# A nanobody against an aryl carrier protein

The starting design was a nanobody modelled with one flank of its framework and its CDR loops against a largely helical face of the target. That target was a bifunctional isochorismate lyase/aryl carrier protein from Actinomycetes, possibly just one domain of it. All structures and effects on binding described here were computed, and none was measured in an experiment.

Target sequence: MSDDSTLTRDGVRAEIAELLYEDPAELTDDEDLVDFGLDSVRIMSLVERWRKRGVKITFAELAERSTLAEWWEVLEAR

Starting nanobody: QVQLQESGGGLVQAGGSLRLSCAASGSVSSRGVRGWYRQAPGKQREFVAISFRGAEIYAGSVKGRFTISRDNAKNTVYLQMNSLEPEDTAVYYCNVESGPLQYWGQGTQVTVSA

Modelled complex:
């Protein structure tokens, strides 16, 4: 409950939207993240942030995927 | 399975330049991520630069001064560091990503004197 190490789909949505100064409700599961405004620098920022919290993820795994749904598939397995 | 060897570190005066090299041995995909990270005394390791499928991504503090490049035929990645500042003093680590895994070199010391 107070443990930040567990990511959720809605949590990931919120973190992406925060970086882009957007409302999380505007980011749907199937929206193309690049079209939503996410660039490689911001992806690297998320990777760094999540790694510091103990998530075992790499830049390539996220950069190769286009949507929140696809990102969640990789992240939930971790 | 992957071994990384950094070289090119050393002592340089502020304003100077250094070029770091990182040779990889073992099975390393040319399509993978290659990167440089650094760790200054008393700080956590931080991202410096990565190269992925033709894209080059830099930390804000080094953008415009540092350039990552790679030679896939030699399995080598380079970091050209120009306009060095004392704040760039750190151990620089080469990094390779393969799937969820990261491989790290031993590090090379870069010291920038005023």
């Amino acid at each position: 409950m107070s443990d930040d190490s567990t990511l959720t789909r809605d949590g990931v949505r919120a973190e992406i939207a925060e970086l882009l100064y957007e409302d999380p409700a505007e980011l749907t599961d199937d929206e193309d993240l690049v079209d939503f405004g996410l660039d490689s620098v911001r992806i690297m920022s998320l990777v760094e942030r999540w790694r510091k919290r103990g998530v075992k993820i790499t830049f390539a795994e996220l950069a190769e995927r286009s949507t929140l749904a696809e990102w969640w598939e990789v992240l939930e397995a971790r | 399975q992957v071994q990384l060897q950094e070289s090119g570190g050393g002592l340089v005066q502020a304003g100077g330049s250094l070029r770091l090299s990182c040779a990889a041995s073992g099975s390393v995909s040319s399509r993978g991520v290659r990167g440089w990270y650094r760790q200054a005394p008393g700080k956590q390791r931080e991202f410096v630069a990565i190269s992925f499928r033709g894209a080059e991504i830099y930390a804000g503090s080094v953008k415009g001064r540092f350039t990552i490049s790679r030679d896939n035929a030699k399995n080598t990645v380079y970091l050209q560091m120009n306009s060095l500042e004392p704040e760039d003093t750190a151990v620089y680590y080469c990094n390779v990503e393969s799937g969820p895994l990261q491989y790290w070199g031993q590090g090379t010391q870069v010291t920038v004197s005023a």

Residues are numbered sequentially along each chain, without an antibody numbering scheme. The binder's framework residues Y37 and F47 lay against the target's M44, with Y37 hydrogen bonding to R51 and the F47 backbone to E48. From CDR2, I50, F52 and I57 gathered around the target's F59. F52 also reached the target's A60 and E64, I57 reached its S40 and V41, and R53 formed a salt bridge with its E64.

V33 in CDR1 rested on the target's A60. In CDR3, E97 paired with the target's R51 and hydrogen bonded to the backbone of F59, while the G99 backbone bonded to the target's T58. Each variant was built on the current lead, the best design up to that point, and compared with it.

## V33I/F52V/P100L

The first variant was V33I/F52V/P100L, which was predicted to hurt binding badly. The model could not place it reliably, so only the old contacts offer clues. Valine at binder position 52 removed the ring that had spanned the target's F59, A60 and E64, and isoleucine at 33 added bulk beside its A60. The binder's P100 had only grazed the target's T58, E61 and R78, though it may have stiffened CDR3. Any of these could have mattered, and the starting design remained the lead.

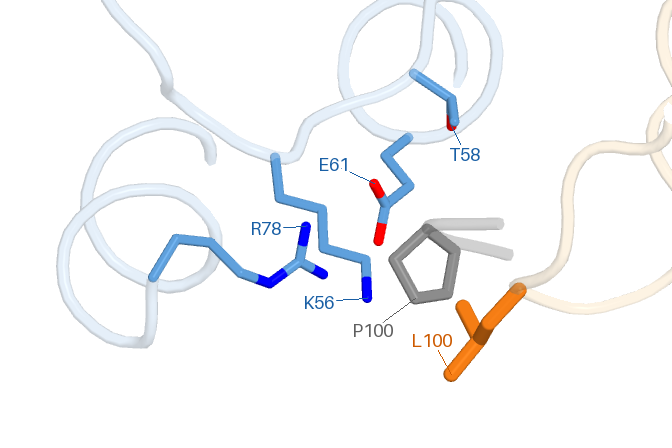
P100L laid onto the earlier pose near the target's K56, T58, E61 and R78, with the old side chain gray, the new one orange and target residues blue. Throughout, dashed lines are the polar contacts of just the one model drawn; the text goes by what most predictions agree on, which may be fewer bonds.

## A55I/I57V/L101D

With A55I/I57V/L101D, predicted binding improved. The binder's L101 had only brushed the target's T58, whereas D101 formed a salt bridge with its K56. V57 kept hold of the target's S40 and V41 and traded F59 for M44, and I55 made light contact with S40 where alanine had made nothing lasting.

Elsewhere, the binder's E97 gained packing against the target's F59 and a hydrogen bond to the A60 backbone, and Q102 bonded to the target's R51. The new charge pair may have helped seat CDR3, but the changes were not separated. All three were carried forward.

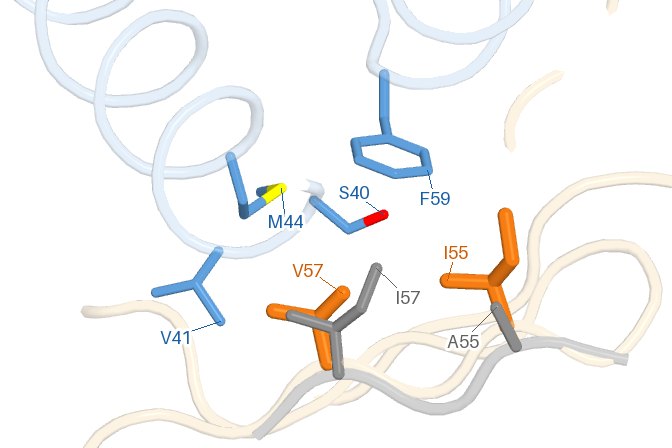
I57V and A55I beside the target's S40, V41, M44 and F59.

## F52Y/R53K

Predicted affinity following F52Y/R53K turned out higher. The binder's Y52 kept the phenylalanine's contacts with the target's F59, A60 and E64 and added a hydrogen bond to E64, while K53 preserved the salt bridge to that same glutamate. Tyrosine plausibly suits a spot where a hydrophobic surface ends in a carboxylate, though lysine may have contributed too. This variant became the current lead.

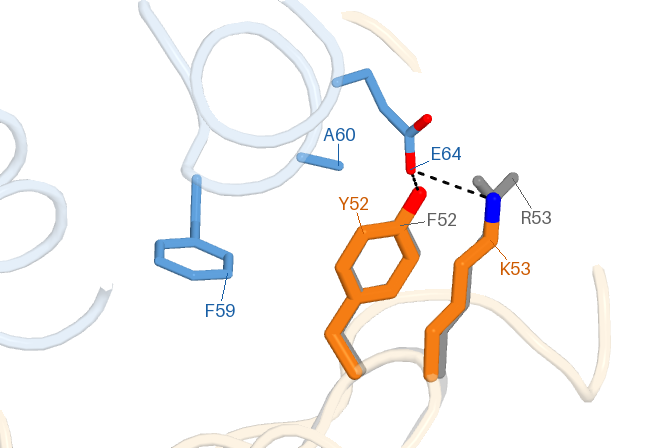
F52Y and R53K with the target's F59, A60 and E64.

## Y52D/V57I

Swapping in Y52D/V57I gave a much weaker predicted binder, with no dependable pose. Aspartate at binder position 52 gave up the ring and would have put negative charge near the target's E64. Isoleucine at 57 merely restored a residue that had fitted against the target's S40 and V41 at the start. That made Y52D the likelier culprit, and both changes were dropped.

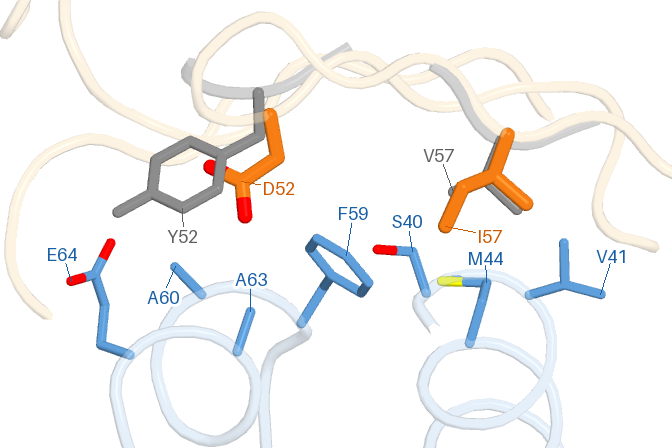
V57I and Y52D laid onto the earlier pose, with the target's S40, V41, M44, F59, A60 and E64.

## Y52D/I55Y/V57I

Per the model, binding after Y52D/I55Y/V57I fell far below that of the current lead. This repeated the previous pair and added a bulky ring at binder position 55, where isoleucine had just reached the target's S40. Again no trustworthy complex emerged. Since the pair had already fared badly, this showed only that Y55 could not rescue it.

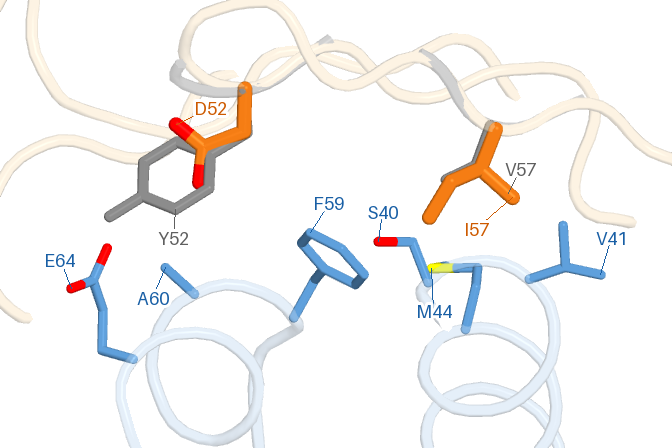
Y52D and V57I laid onto the earlier pose near the target's S40, V41, M44, F59, A60 and E64.

## I50P/V57A/D101H

Next came I50P/V57A/D101H, whose computed binding was far weaker than the current lead's. The binder's I50 had lain against the target's M44 and F59, and proline there could have distorted the strand entering CDR2. Alanine at 57 offered less surface to the target's S40, V41 and M44, and histidine at 101 removed the charge partner of its K56. With the pose unresolved, the loss could not be divided among them, and none was kept.

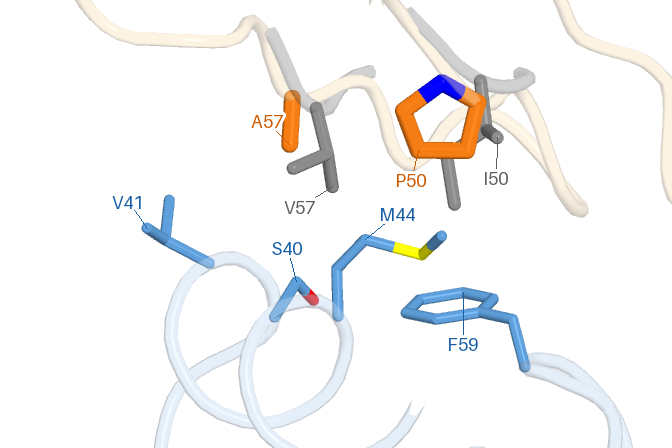
V57A and I50P laid onto the earlier pose beside the target's S40, V41, M44 and F59.

## Y52R/I55V

Consider Y52R/I55V, which was predicted to hurt binding severely. Arginine at binder position 52 might in principle have paired with the target's E64, but the model found no convincing arrangement. A flexible, charged chain was probably a poor substitute for a ring over the target's F59 and A60. Shortening the binder's I55 near the target's S40 may also have cost something. The lead stood.

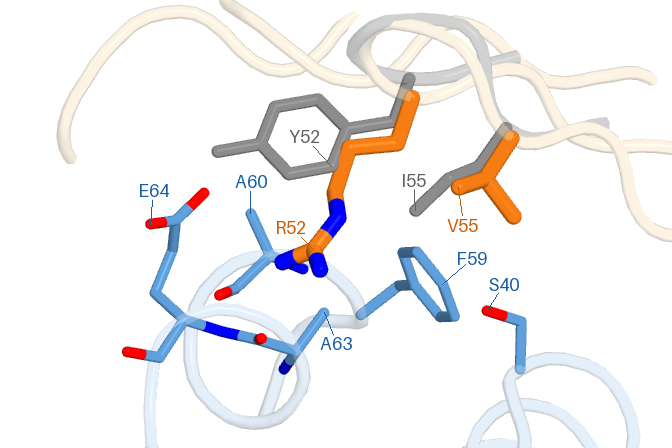
Y52R and I55V laid onto the earlier pose, with the target's S40, F59, A60, A63 and E64.

## I50W

With I50W, predicted binding weakened sharply, and this time a single change was responsible. The binder's isoleucine had fitted against the target's M44 and F59, whereas the tryptophan variant could not be docked with any certainty. The simplest inference is that this part of the interface had room for a compact aliphatic side chain but not for an indole. I50 was retained.

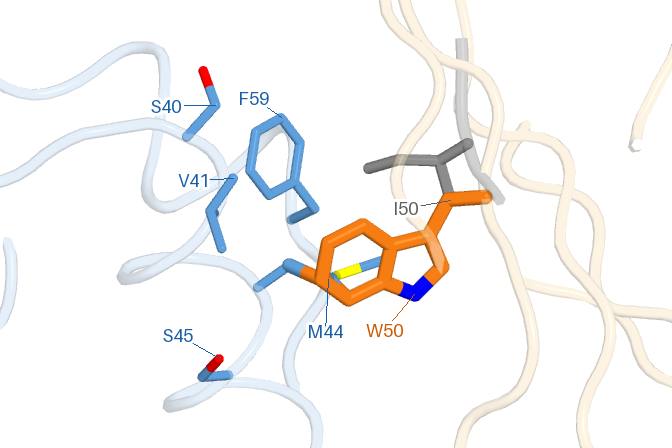
I50W among the target's S40, V41, M44, S45 and F59.

## V33M/I50Q/K53N

Modelled affinity following V33M/I50Q/K53N turned out far lower, and the binding mode was left uncertain. Glutamine at binder position 50 would have set a polar amide against the target's hydrophobic M44 and F59. Methionine at 33 brought a longer chain toward its A60, and asparagine at 53 could not form a salt bridge with its E64. Each was a plausible liability, and all were discarded.

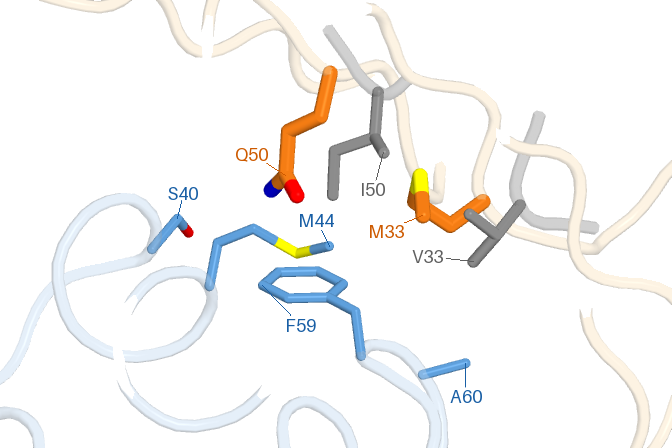
I50Q and V33M with the target's S40, M44, F59 and A60.

## V57T

Swapping in V57T left a far weaker binder in the prediction. Threonine has nearly the shape of valine, with a hydroxyl in place of one methyl, yet the model no longer settled on a pose. The binder's V57 had sat against the target's S40, V41 and M44, so the likely cost was burying a polar group on a mostly nonpolar surface. Valine stayed.

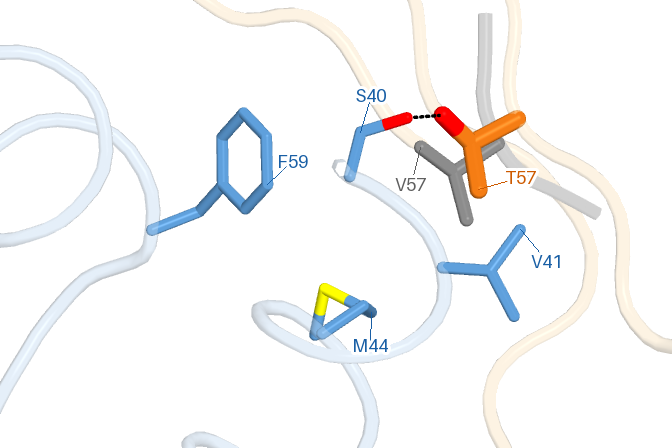
V57T next to the target's S40, V41, M44 and F59.

## V33A

Per the model, binding after V33A moved upward from the current lead. The binder's valine had pressed on the target's A60, whereas alanine only skimmed it, so added contact at this position was not the explanation. A smaller side chain may have let the surrounding surfaces settle together more comfortably. That would fit the poor showing of the variants with isoleucine or methionine here, although both carried other changes. V33A was carried forward.

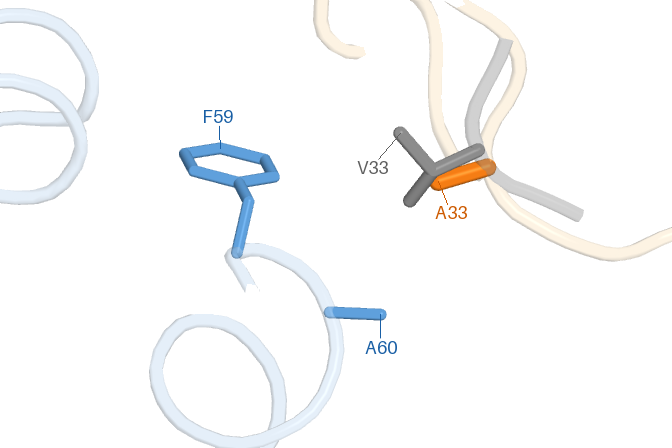
V33A opposite the target's F59 and A60.

## R31K

For the R31K variant, computed binding was about on par with the current lead's. Neither arginine nor lysine at this CDR1 position held a persistent contact with the target. The exchange preserved the charge and lay outside the interface, which probably explains its small effect. The lead kept R31.

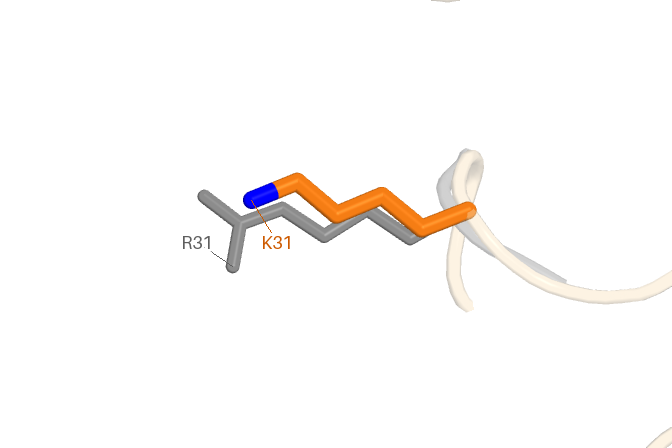
R31K, with no target residue near enough to be drawn.

## Y52W/E97Y/D101E

Then there was Y52W/E97Y/D101E, predicted to do great harm to binding. The binder's E97 had paired with the target's R51, lain against T58 and F59, and hydrogen bonded to the backbone of F59 and A60. Tyrosine could hardly have reproduced that network. Tryptophan at 52 also enlarged a ring that by now touched the target's A63 as well, and glutamate at 101 lengthened the acid facing its K56. Losing E97 was a strong suspect, but no reliable pose or single change confirmed it. The lead was unchanged.

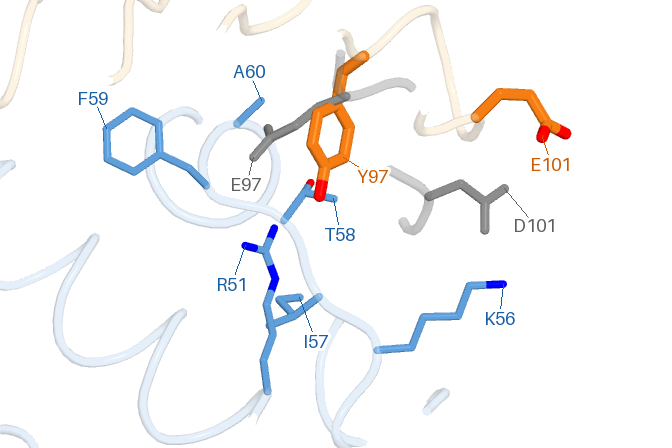
E97Y and D101E laid onto the earlier pose, with the target's R51, K56, T58, F59 and A60.

## I55S

With I55S, predicted binding weakened greatly. The binder's I55 had made only glancing contact with the target's S40 and F59, and serine held none, but the effects spread further. The binder's V57 lost the target's M44, F47 lost its packing on E48, and G99 lost its backbone bond to T58.

New framework contacts appeared, with the binder's Y37, Q44 and R45 meeting the target's M44, K52 and E48, respectively. The nanobody seemed to have shifted toward its framework side, suggesting that I55 helped hold it in position despite touching so little. Isoleucine was kept.

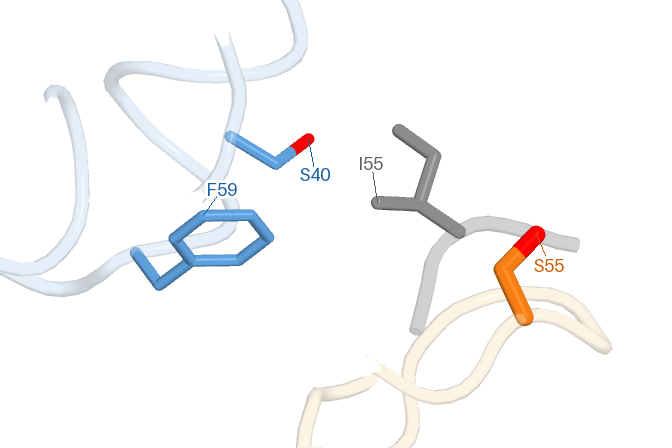
I55S near the target's S40 and F59.

## S29T/G32H/R34M

Predicted affinity following S29T/G32H/R34M turned out higher. None of these CDR1 positions engaged the target consistently before or after, so the contacts did not explain the gain. An indirect effect on the loop's shape or charge was possible. The three changes entered the current lead together.

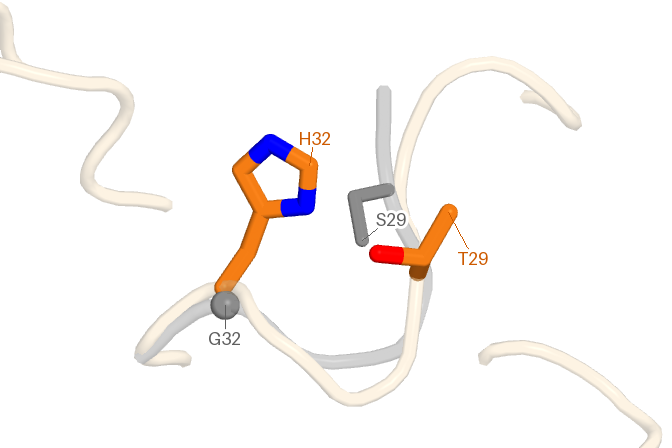
S29T and G32H, with no target residue close enough to be shown.

## Y52E/G99D/D101G

Swapping in Y52E/G99D/D101G produced a much weaker predicted binder that the model could not position reliably. Glutamate at binder position 52 replaced the ring with a charge likely to repel the target's E64. Aspartate at 99 may have strained the backbone that bonded to the target's T58, and glycine at 101 removed the salt bridge to its K56. Their separate effects were unknown, and the variant was set aside.

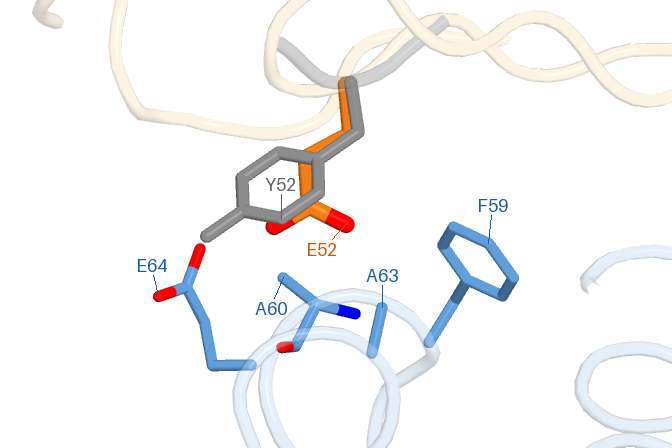
Y52E laid onto the earlier pose beside the target's F59, A60, A63 and E64.

## The resulting design

The best design overall carried S29T/G32H/V33A/R34M/F52Y/R53K/A55I/I57V/L101D. Its predicted binding was far better than that of the start, and its interface was modelled with confidence.

Final nanobody: QVQLQESGGGLVQAGGSLRLSCAASGSVTSRHAMGWYRQAPGKQREFVAISYKGIEVYAGSVKGRFTISRDNAKNTVYLQMNSLEPEDTAVYYCNVESGPDQYWGQGTQVTVSA

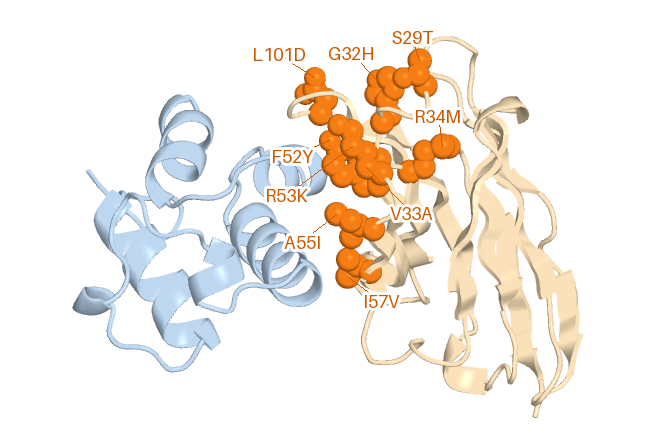
The whole final complex, with the target pale blue, the binder pale orange and the side chains that differ from the start as orange spheres.

## What this target wants from a binder

The predictions favored a snug hydrophobic centre over the target's V41, M44, F59 and A60, supplied by the binder's F47, I50, Y52 and V57. Positions 50 and 57 did best with compact aliphatic side chains, supported by isoleucine at 55 and a small alanine at 33. Position 52 did best as tyrosine, with its ring over the target's F59 and A60 and a hydrogen bond to E64.

Around that centre, the predictions favored complementary charges, pairing the binder's K53, E97 and D101 with the target's E64, R51 and K56, respectively. The binder's Y37 added hydrogen bonds to the target's E48 and R51. In CDR3, E97 and G99 held the target's stretch from T58 to A60, P100 rested against its K56 and R78, and Q102 lay against its R51.

The clearest things to avoid, each predicted to be very costly alone, were tryptophan at binder position 50, threonine at 57 and serine at 55. Every variant that put something other than phenylalanine or tyrosine at 52, or removed the acid at 97 or 101, also fared badly in the model, though always alongside other changes.